# Substitutions in a nanobody against an ATPase N-terminal domain

The target is the ATPase F1/V1/A1 complex alpha/beta subunit N-terminal domain-containing protein from an Armatimonadota bacterium.

Target sequence, possibly a single domain of the protein: MVVGKIWRISGPLVIAENMKGAQVYEVVEVGDEALIGEIIGLEGDRAIIQVYEDTGGLTVGEKVVGTGKPLLPY

Starting nanobody, numbered sequentially rather than by an antibody scheme: EVQLVESGGGVVQPGGSLRLSCAASGSISSAIFMAWYRQAPGKQRELVALILRNGRTRSADSVKGRFTISRVNAKDTVYLQMNSLRPEDTALYYCYMLTRVGLVSFDYWGQGTLVTVSS

The two are predicted to dock like this:
């Protein structure tokens, strides 16, 4: 199970660091509120995440928890 | 462990409606999402619609405007309202739940309910 931290927030996009082992299309929970998002890209140990809920309450440094499961079927 | 049981499938004519239900044996309020998938003979399983913990929904383009996913947390049940049914909607429809306990994710599939759309 991957656990990273929010590095940058840009509207509905969140970049998380320490995301080694995460997969593109993986469902993630973002922030202490566990907002739902999907990894849409990976660069090194950072993940680019599309968040499906309002990100206005998130702050840099909050946790990001991978689920190991994609939204689409395998 | 949660079990999901679908119901409401059947044979219906084109243009008709069906309502599928998915009863969970445990609470659905904390699920990351609940969803309906379908698989037609000879095709890959595809996402039909999902509903997030906060109630927001997403649907496949092929069913947008015709199918509505909903849930009632007090009944631990998820529904799929299917309107304006077409022969290409014929498939086995599966309920799906993704949840997490601590750092471990669990997914659950129902057994499926068959929907046949034919004249």
């Amino acid at each position: 199970m991957v656990v990273g931290k929010i590095w940058r927030i840009s509207g509905p996009l969140v970049i998380a660091e320490n995301m080694k082992g995460a997969q593109v299309y993986e469902v993630v929970e973002v922030g202490d509120e566990a907002l739902i998002g999907e990894i849409i890209g990976l660069e090194g140990d950072r993940a680019i995440i599309q968040v499906y809920e309002d990100t206005g309450g998130l702050t840099v440094g909050e946790k990001v928890v991978g689920t190991g499961k994609p939204l689409l079927p395998y | 462990e949660v079990q999901l049981v679908e119901s409401g499938g059947g044979v219906v004519q084109p243009g008709g409606s069906l309502r599928l239900s998915c009863a969970a044996s445990g609470s659905i309020s904390s699920a990351i999402f609940m969803a309906w998938y379908r698989q037609a003979p000879g095709k890959q399983r595809e996402l039909v619609a999902l509903i997030l913990r906060n109630g927001r929904t997403r649907s496949a383009d092929s069913v947008k405007g015709r199918f509505t996913i909903s849930r009632v947390n007090a009944k631990d049940t998820v529904y799929l309202q299917m309107n304006s049914l077409r022969p290409e909607d014929t498939a086995l429809y599966y309920c799906y739940m993704l949840t997490r306990v601590g750092l471990v994710s669990f997914d659950y599939w129902g057994q499926g309910t068959l929907v046949t759309v034919s004249s």

All structures and binding effects here are computed, not measured, and may be mistaken.

## Round 1: Leu103 to Gly

The first substitution removes the side chain of Leu103, in the binder's CDR3, which lies against the target's Met1. Predicted binding is essentially unchanged, so the starting design remains the parent sequence.

Glycine only grazes Met1. Elsewhere, binder Arg100 gains a hydrogen bond to the target backbone while binder Arg53 loses one, and some packing shifts. The contact with Met1 seems dispensable.

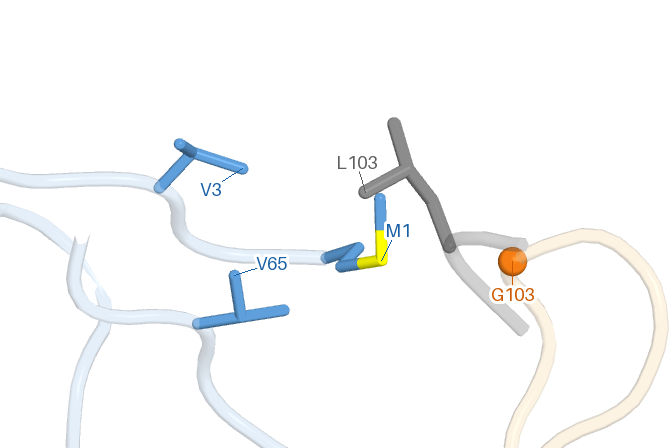
Leu103 to Gly, with the old side chain in gray, the new residue in orange, and target Met1, Val3 and Val65 in blue. Dashes in these pictures mark polar contacts in a single prediction; the text follows the consensus of the predictions, so the two can differ.

## Round 2: Leu50 to Trp and Arg100 to Leu

In the parent sequence, CDR2's Leu50 rests on target Leu71, while CDR3's Arg100 forms a salt bridge with target Glu29 and touches Val65. With tryptophan and leucine in their places, the variant is inferior by the score and is dropped.

No reliable binding mode emerges. Crowding by the indole and loss of the charge pair are both plausible causes, and this round cannot separate them.

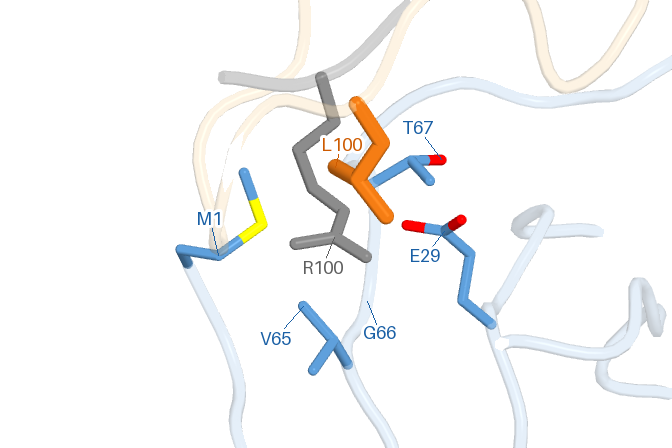
Arg100 to Leu, overlaid on the parent's pose beside target Glu29, Val65 and Gly66.

## Round 3: Phe33 to Leu

Phe33 in CDR1 covers a hydrophobic patch formed by target Val27 and Leu71. Replacing it with leucine improves predicted binding, and this variant becomes the parent sequence.

Leu33 reaches the same two residues. Binder Leu52 now also touches target Glu53, and binder Arg100 moves off Val65. The patch evidently needs no aromatic ring, and a smaller hydrophobe may let the neighboring loops settle better.

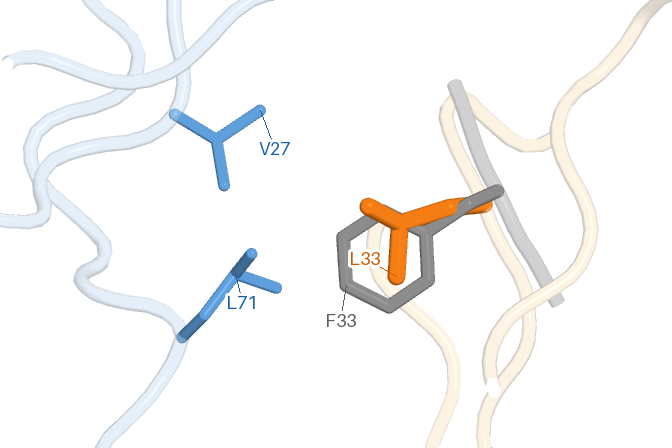
Phe33 to Leu, with target Val27 and Leu71.

## Round 4: Leu52 to Met

Leu52, in CDR2, sits against target Ile36, Tyr52 and Glu53. Methionine keeps the position nonpolar but is longer and unbranched. Predicted binding is greatly reduced, and the parent sequence keeps its leucine.

The variant cannot be placed on the target with confidence, so there are no contacts to explain why so mild a substitution costs so much in this background.

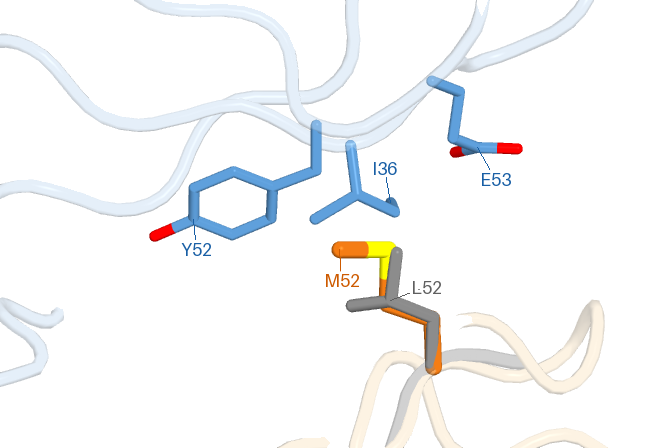
Leu52 to Met, superposed on the parent's pose with target Ile36, Tyr52 and Glu53.

## Round 5: Asn54 to Ser and Ser105 to Ala

Asn54 in CDR2 hydrogen-bonds to target Glu53. Ser105 in CDR3 leans on target Thr67 and hydrogen-bonds to its backbone. With both side chains trimmed, the design is far superior by the score, and both substitutions are carried forward.

Ser54 preserves the bond to Glu53. Ala105 still contacts Thr67 but gives up its hydrogen bond, while binder Arg100 gains one to the backbone of target Gly66. Smaller residues may allow a closer fit, though neither substitution can be credited alone.

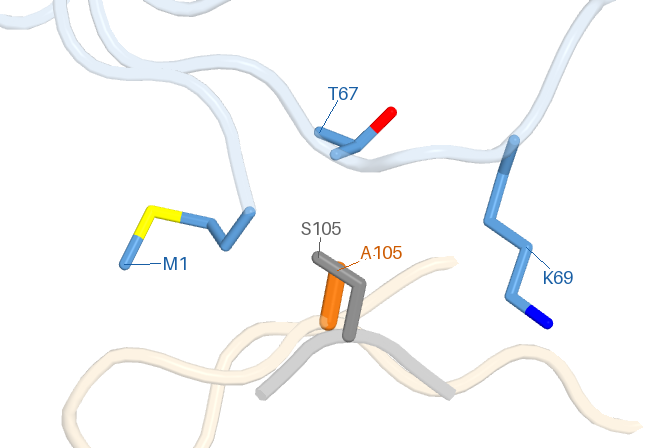
Ser105 to Ala, near target Met1, Thr67 and Lys69.

## Round 6: Leu52 to Met

Methionine is now tried in the parent sequence carrying Ser54 and Ala105, where Leu52 still contacts target Ile36, Tyr52 and Glu53. The two designs are about level by the score, and leucine stays.

Met52 meets the same three residues. Framework Tyr37 gains a hydrogen bond to the backbone of target Leu71, and binder Arg53 loses its bond to target Ala34. Set beside round 4, this suggests that tolerance for methionine depends on the rest of the binder.

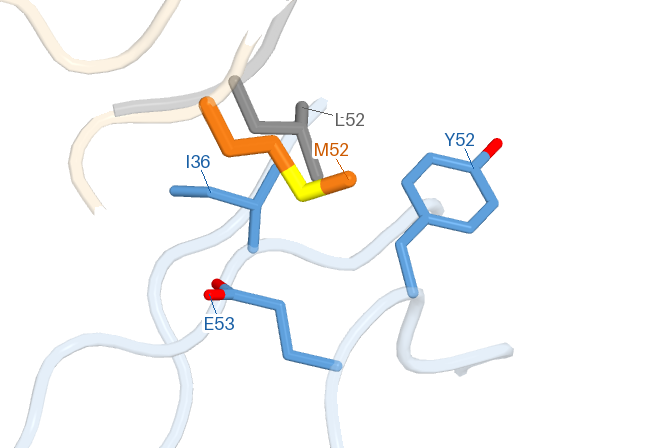
Leu52 to Met, among target Ile36, Tyr52 and Glu53.

## Round 7: Arg100 to Ala

Arg100 ties CDR3 to the target through a salt bridge with Glu29 and a hydrogen bond to the Gly66 backbone. Cutting it back to alanine sharply reduces predicted binding, and the substitution is discarded.

Ala100 makes no consistent contact with the target. Binder Tyr37 again picks up its bond to target Leu71, but that apparently cannot replace the arginine's polar interactions.

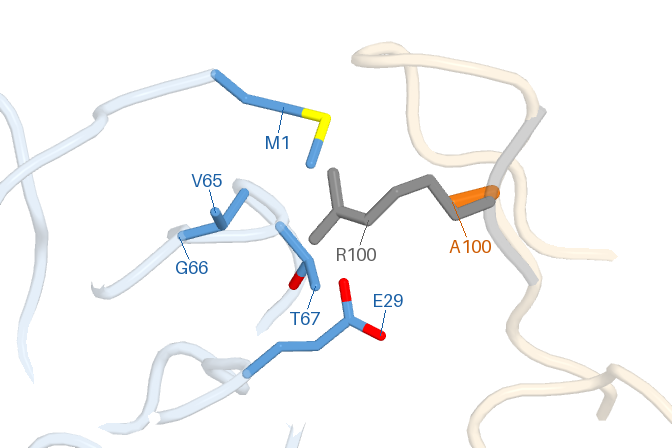
Arg100 to Ala, facing target Glu29, Val65, Gly66 and Thr67.

## Round 8: Arg100 to Val

The same arginine, bonded to target Glu29 and Gly66, is exchanged for a branched hydrophobe. This variant is far inferior by the score, so the parent sequence stands.

Val100 merely brushes target Met1, Glu29 and Thr67. Binder Leu33 also loses contact with target Val27, and binder Arg53 with the Ala34 backbone. A little nonpolar bulk seems a poor match for a site offering a carboxylate and a backbone carbonyl.

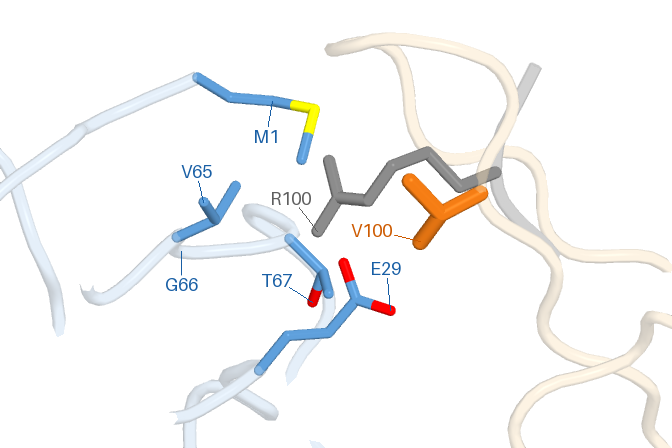
Arg100 to Val, with target Met1, Glu29, Gly66 and Thr67.

## Round 9: Leu103 to Gly

Leu103 in CDR3 still lies on target Met1, and glycine now replaces it in the presence of Leu33, Ser54 and Ala105. Predicted binding is improved, and Gly103 joins the parent sequence.

As in round 1, glycine hardly reaches Met1, and this time no other contact changes, so the contacts do not explain the gain. Glycine may permit a loop conformation that helps only alongside the intervening substitutions.

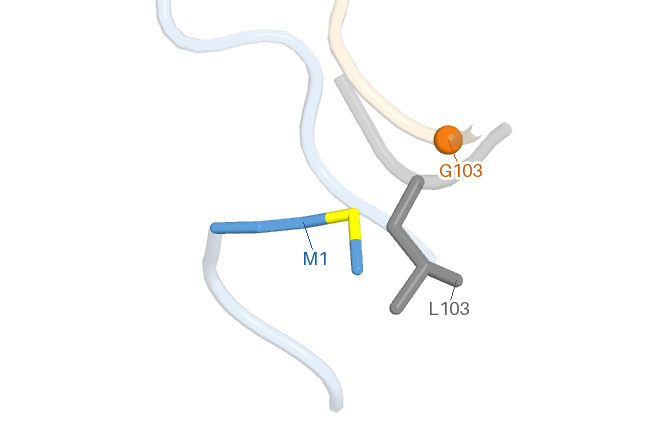
Leu103 to Gly, beside target Met1.

## Round 10: Leu98 to Phe

Leu98 in CDR3 nestles against target Val27 and Lys69. Putting a phenylalanine ring here greatly reduces predicted binding, and leucine is retained.

The modelling finds no dependable arrangement for the complex. Since both residues are hydrophobic, size or shape is the likely issue: a rigid ring may not fit the space that leucine fills.

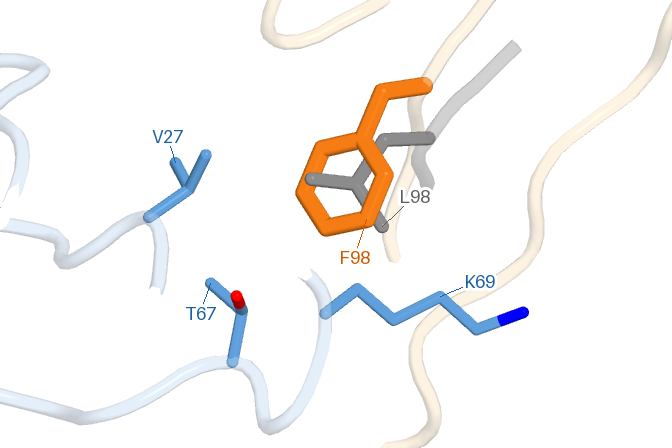
Leu98 to Phe, with target Val27, Thr67 and Lys69.

## Round 11: Arg100 to Lys

Lysine preserves the positive charge of Arg100, the CDR3 partner of target Glu29 and Gly66. By the score, the variant is far inferior, and it is set aside.

Its position on the target is uncertain. Together with the alanine and valine results, this suggests that the site calls for more than charge, probably the reach and multiple hydrogen-bond donors that let arginine engage both partners at once.

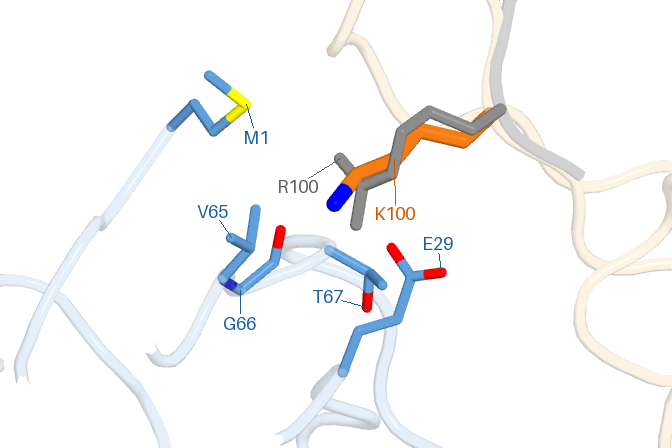
Arg100 to Lys, overlaid on the parent's pose near target Glu29, Val65 and Gly66.

## Round 12: Leu98 to Val and Ala105 to Glu

Two CDR3 residues change together: Leu98, which contacts target Val27 and Lys69, shrinks, while Ala105, against target Thr67, becomes longer and acidic. Predicted binding is much reduced, and neither substitution is kept.

There is no trustworthy model of this complex. Valine may fall short of Val27, or glutamate may be too large and polar to lie against Thr67, even with Lys69 nearby. Either or both could be responsible.

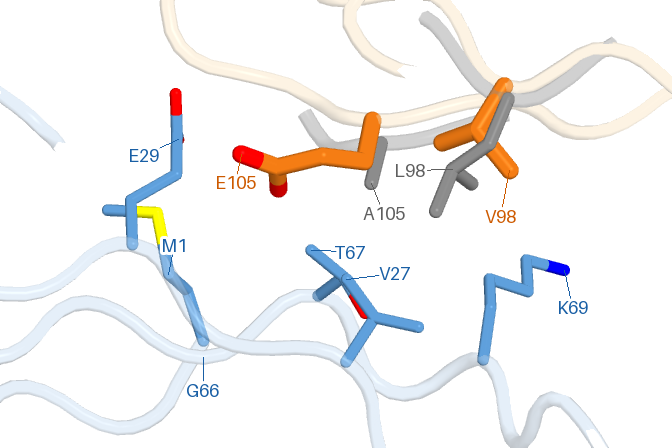
Leu98 to Val and Ala105 to Glu, superposed on the parent's pose with target Val27, Glu29, Thr67 and Lys69.

## Round 13: Tyr96 to Phe

Tyr96, at the base of CDR3, makes only glancing contact with target Lys69 and Pro70. Removing its hydroxyl leaves the design far inferior by the score, so tyrosine remains.

Phe96 just skims target Leu71, and these slight contacts do not account for so large a loss. The hydroxyl might support the binder's own structure, but that is conjecture.

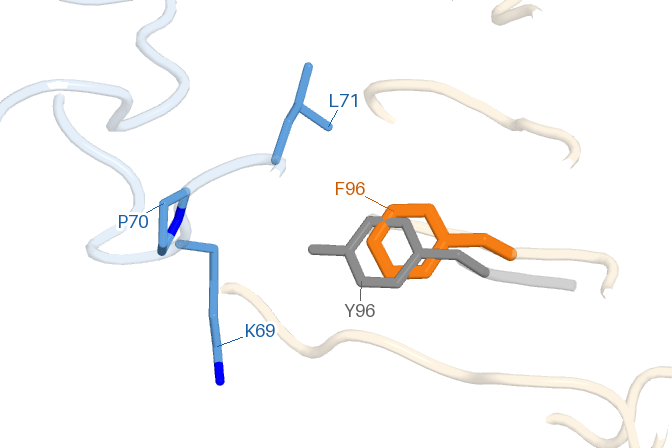
Tyr96 to Phe, near target Lys69, Pro70 and Leu71.

## Round 14: Phe106 to Trp

Phe106 in CDR3 scarcely reaches target Lys69. Enlarging it to tryptophan leaves predicted binding about the same, and the parent sequence is kept.

Trp106 is just as marginal a neighbor of Lys69. The larger ring presumably lies mostly outside the interface, where it neither adds packing nor gets in the way.

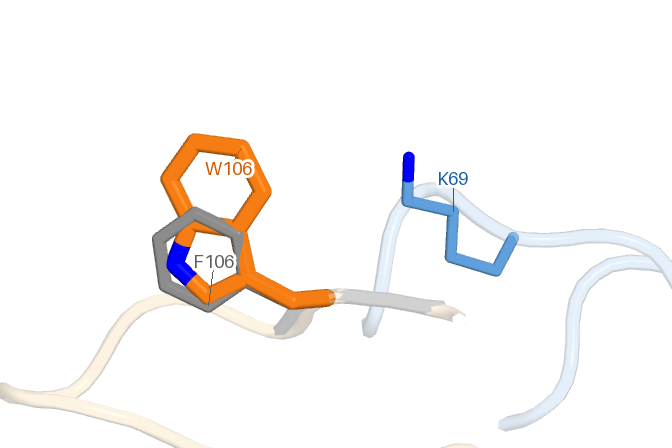
Phe106 to Trp, beside target Lys69.

## Round 15: Leu52 to Arg

This substitution puts a long, positive side chain where CDR2's Leu52 meets target Ile36, Tyr52 and Glu53. A large reduction in predicted binding follows, and arginine is not adopted.

Arg52 does find partners on the target: a salt bridge with Glu53, hydrogen bonds to the backbones of Glu33 and Ala34, and packing against Leu35 and Ile36. However, the binder's Ile32, Leu33 and Arg53 lose their contacts with target Ile36, Val27 and Ala34, respectively. The new bonds probably fail to repay the disturbance to these neighbors and the cost of desolvating a charge.

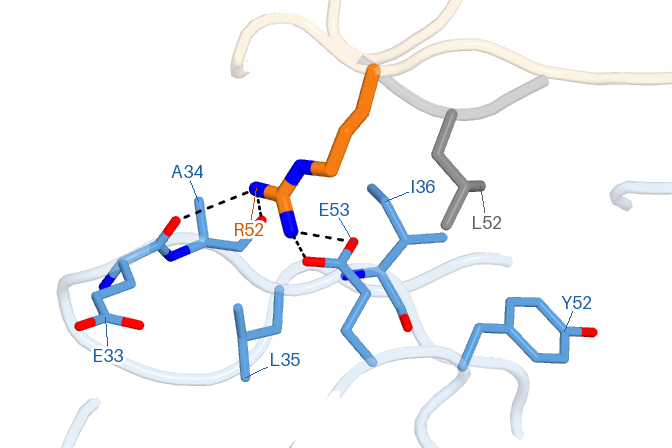
Leu52 to Arg, with target Glu33, Ala34, Leu35, Ile36, Tyr52 and Glu53.

## Round 16: Leu33 to Arg and Phe106 to His

Leu33 in CDR1 covers target Val27 and Leu71, while Phe106 in CDR3 lies at the fringe near target Lys69. With both made more polar, the variant is far inferior by the score and is not kept.

No well-defined complex is predicted. A charge on the hydrophobic patch is the likelier cause, although the histidine's share is unknown.

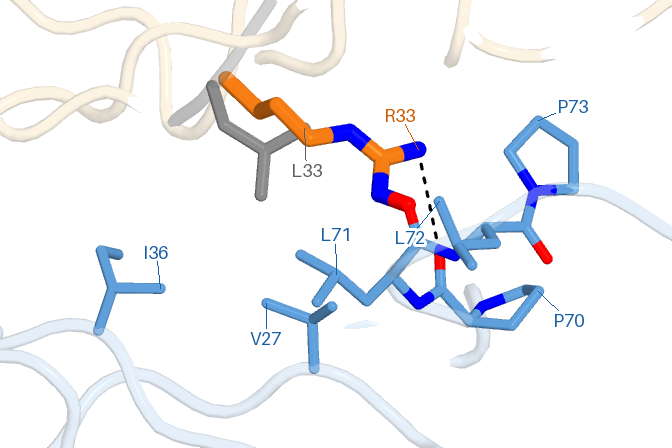
Leu33 to Arg, overlaid on the parent's pose among target Val27, Ile36, Pro70 and Leu71.

## The best design and what this target wants

The best design is the parent sequence established in round 9, carrying Phe33 to Leu, Asn54 to Ser, Leu103 to Gly and Ser105 to Ala. It is far superior to the starting nanobody by the score, and its interface is predicted with confidence.

Final sequence: EVQLVESGGGVVQPGGSLRLSCAASGSISSAILMAWYRQAPGKQRELVALILRSGRTRSADSVKGRFTISRVNAKDTVYLQMNSLRPEDTALYYCYMLTRVGGVAFDYWGQGTLVTVSS

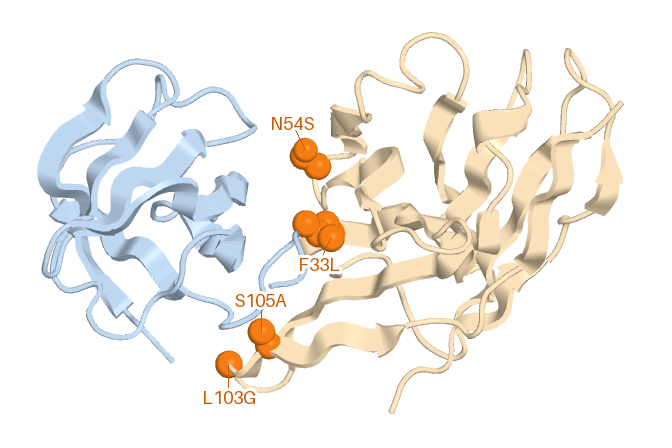
The final complex, with the target in pale blue, the binder in pale orange and the substituted side chains as orange spheres.

The predictions favor medium-sized aliphatic side chains on the target's hydrophobic surface: binder Leu33 on Val27 and Leu71, Leu98 on Val27 and Lys69, and Ile32 and Leu52 on Ile36. They strongly favor arginine at binder position 100, where it spans target Glu29 and the Gly66 backbone.

Small residues are preferred at binder positions 54 and 105, tested as a pair, and in that background glycine is preferred at 103. Further contacts come from binder residues that are never varied. Arg53 and Asp107 form salt bridges with target Glu29 and Lys69, Tyr37 and Arg56 hydrogen-bond to the target backbone, and Arg58 lies against target Tyr52.

In the binder, the predictions argue against replacing Arg100, even with lysine, and against phenylalanine at 98, arginine at 52 and removal of the Tyr96 hydroxyl. Paired substitutions cast less certain doubt on charge at 33 or 105, tryptophan at 50 and valine at 98. Overall, they favor preserving the leucine packing and the existing charge pairs over adding new contacts at their expense.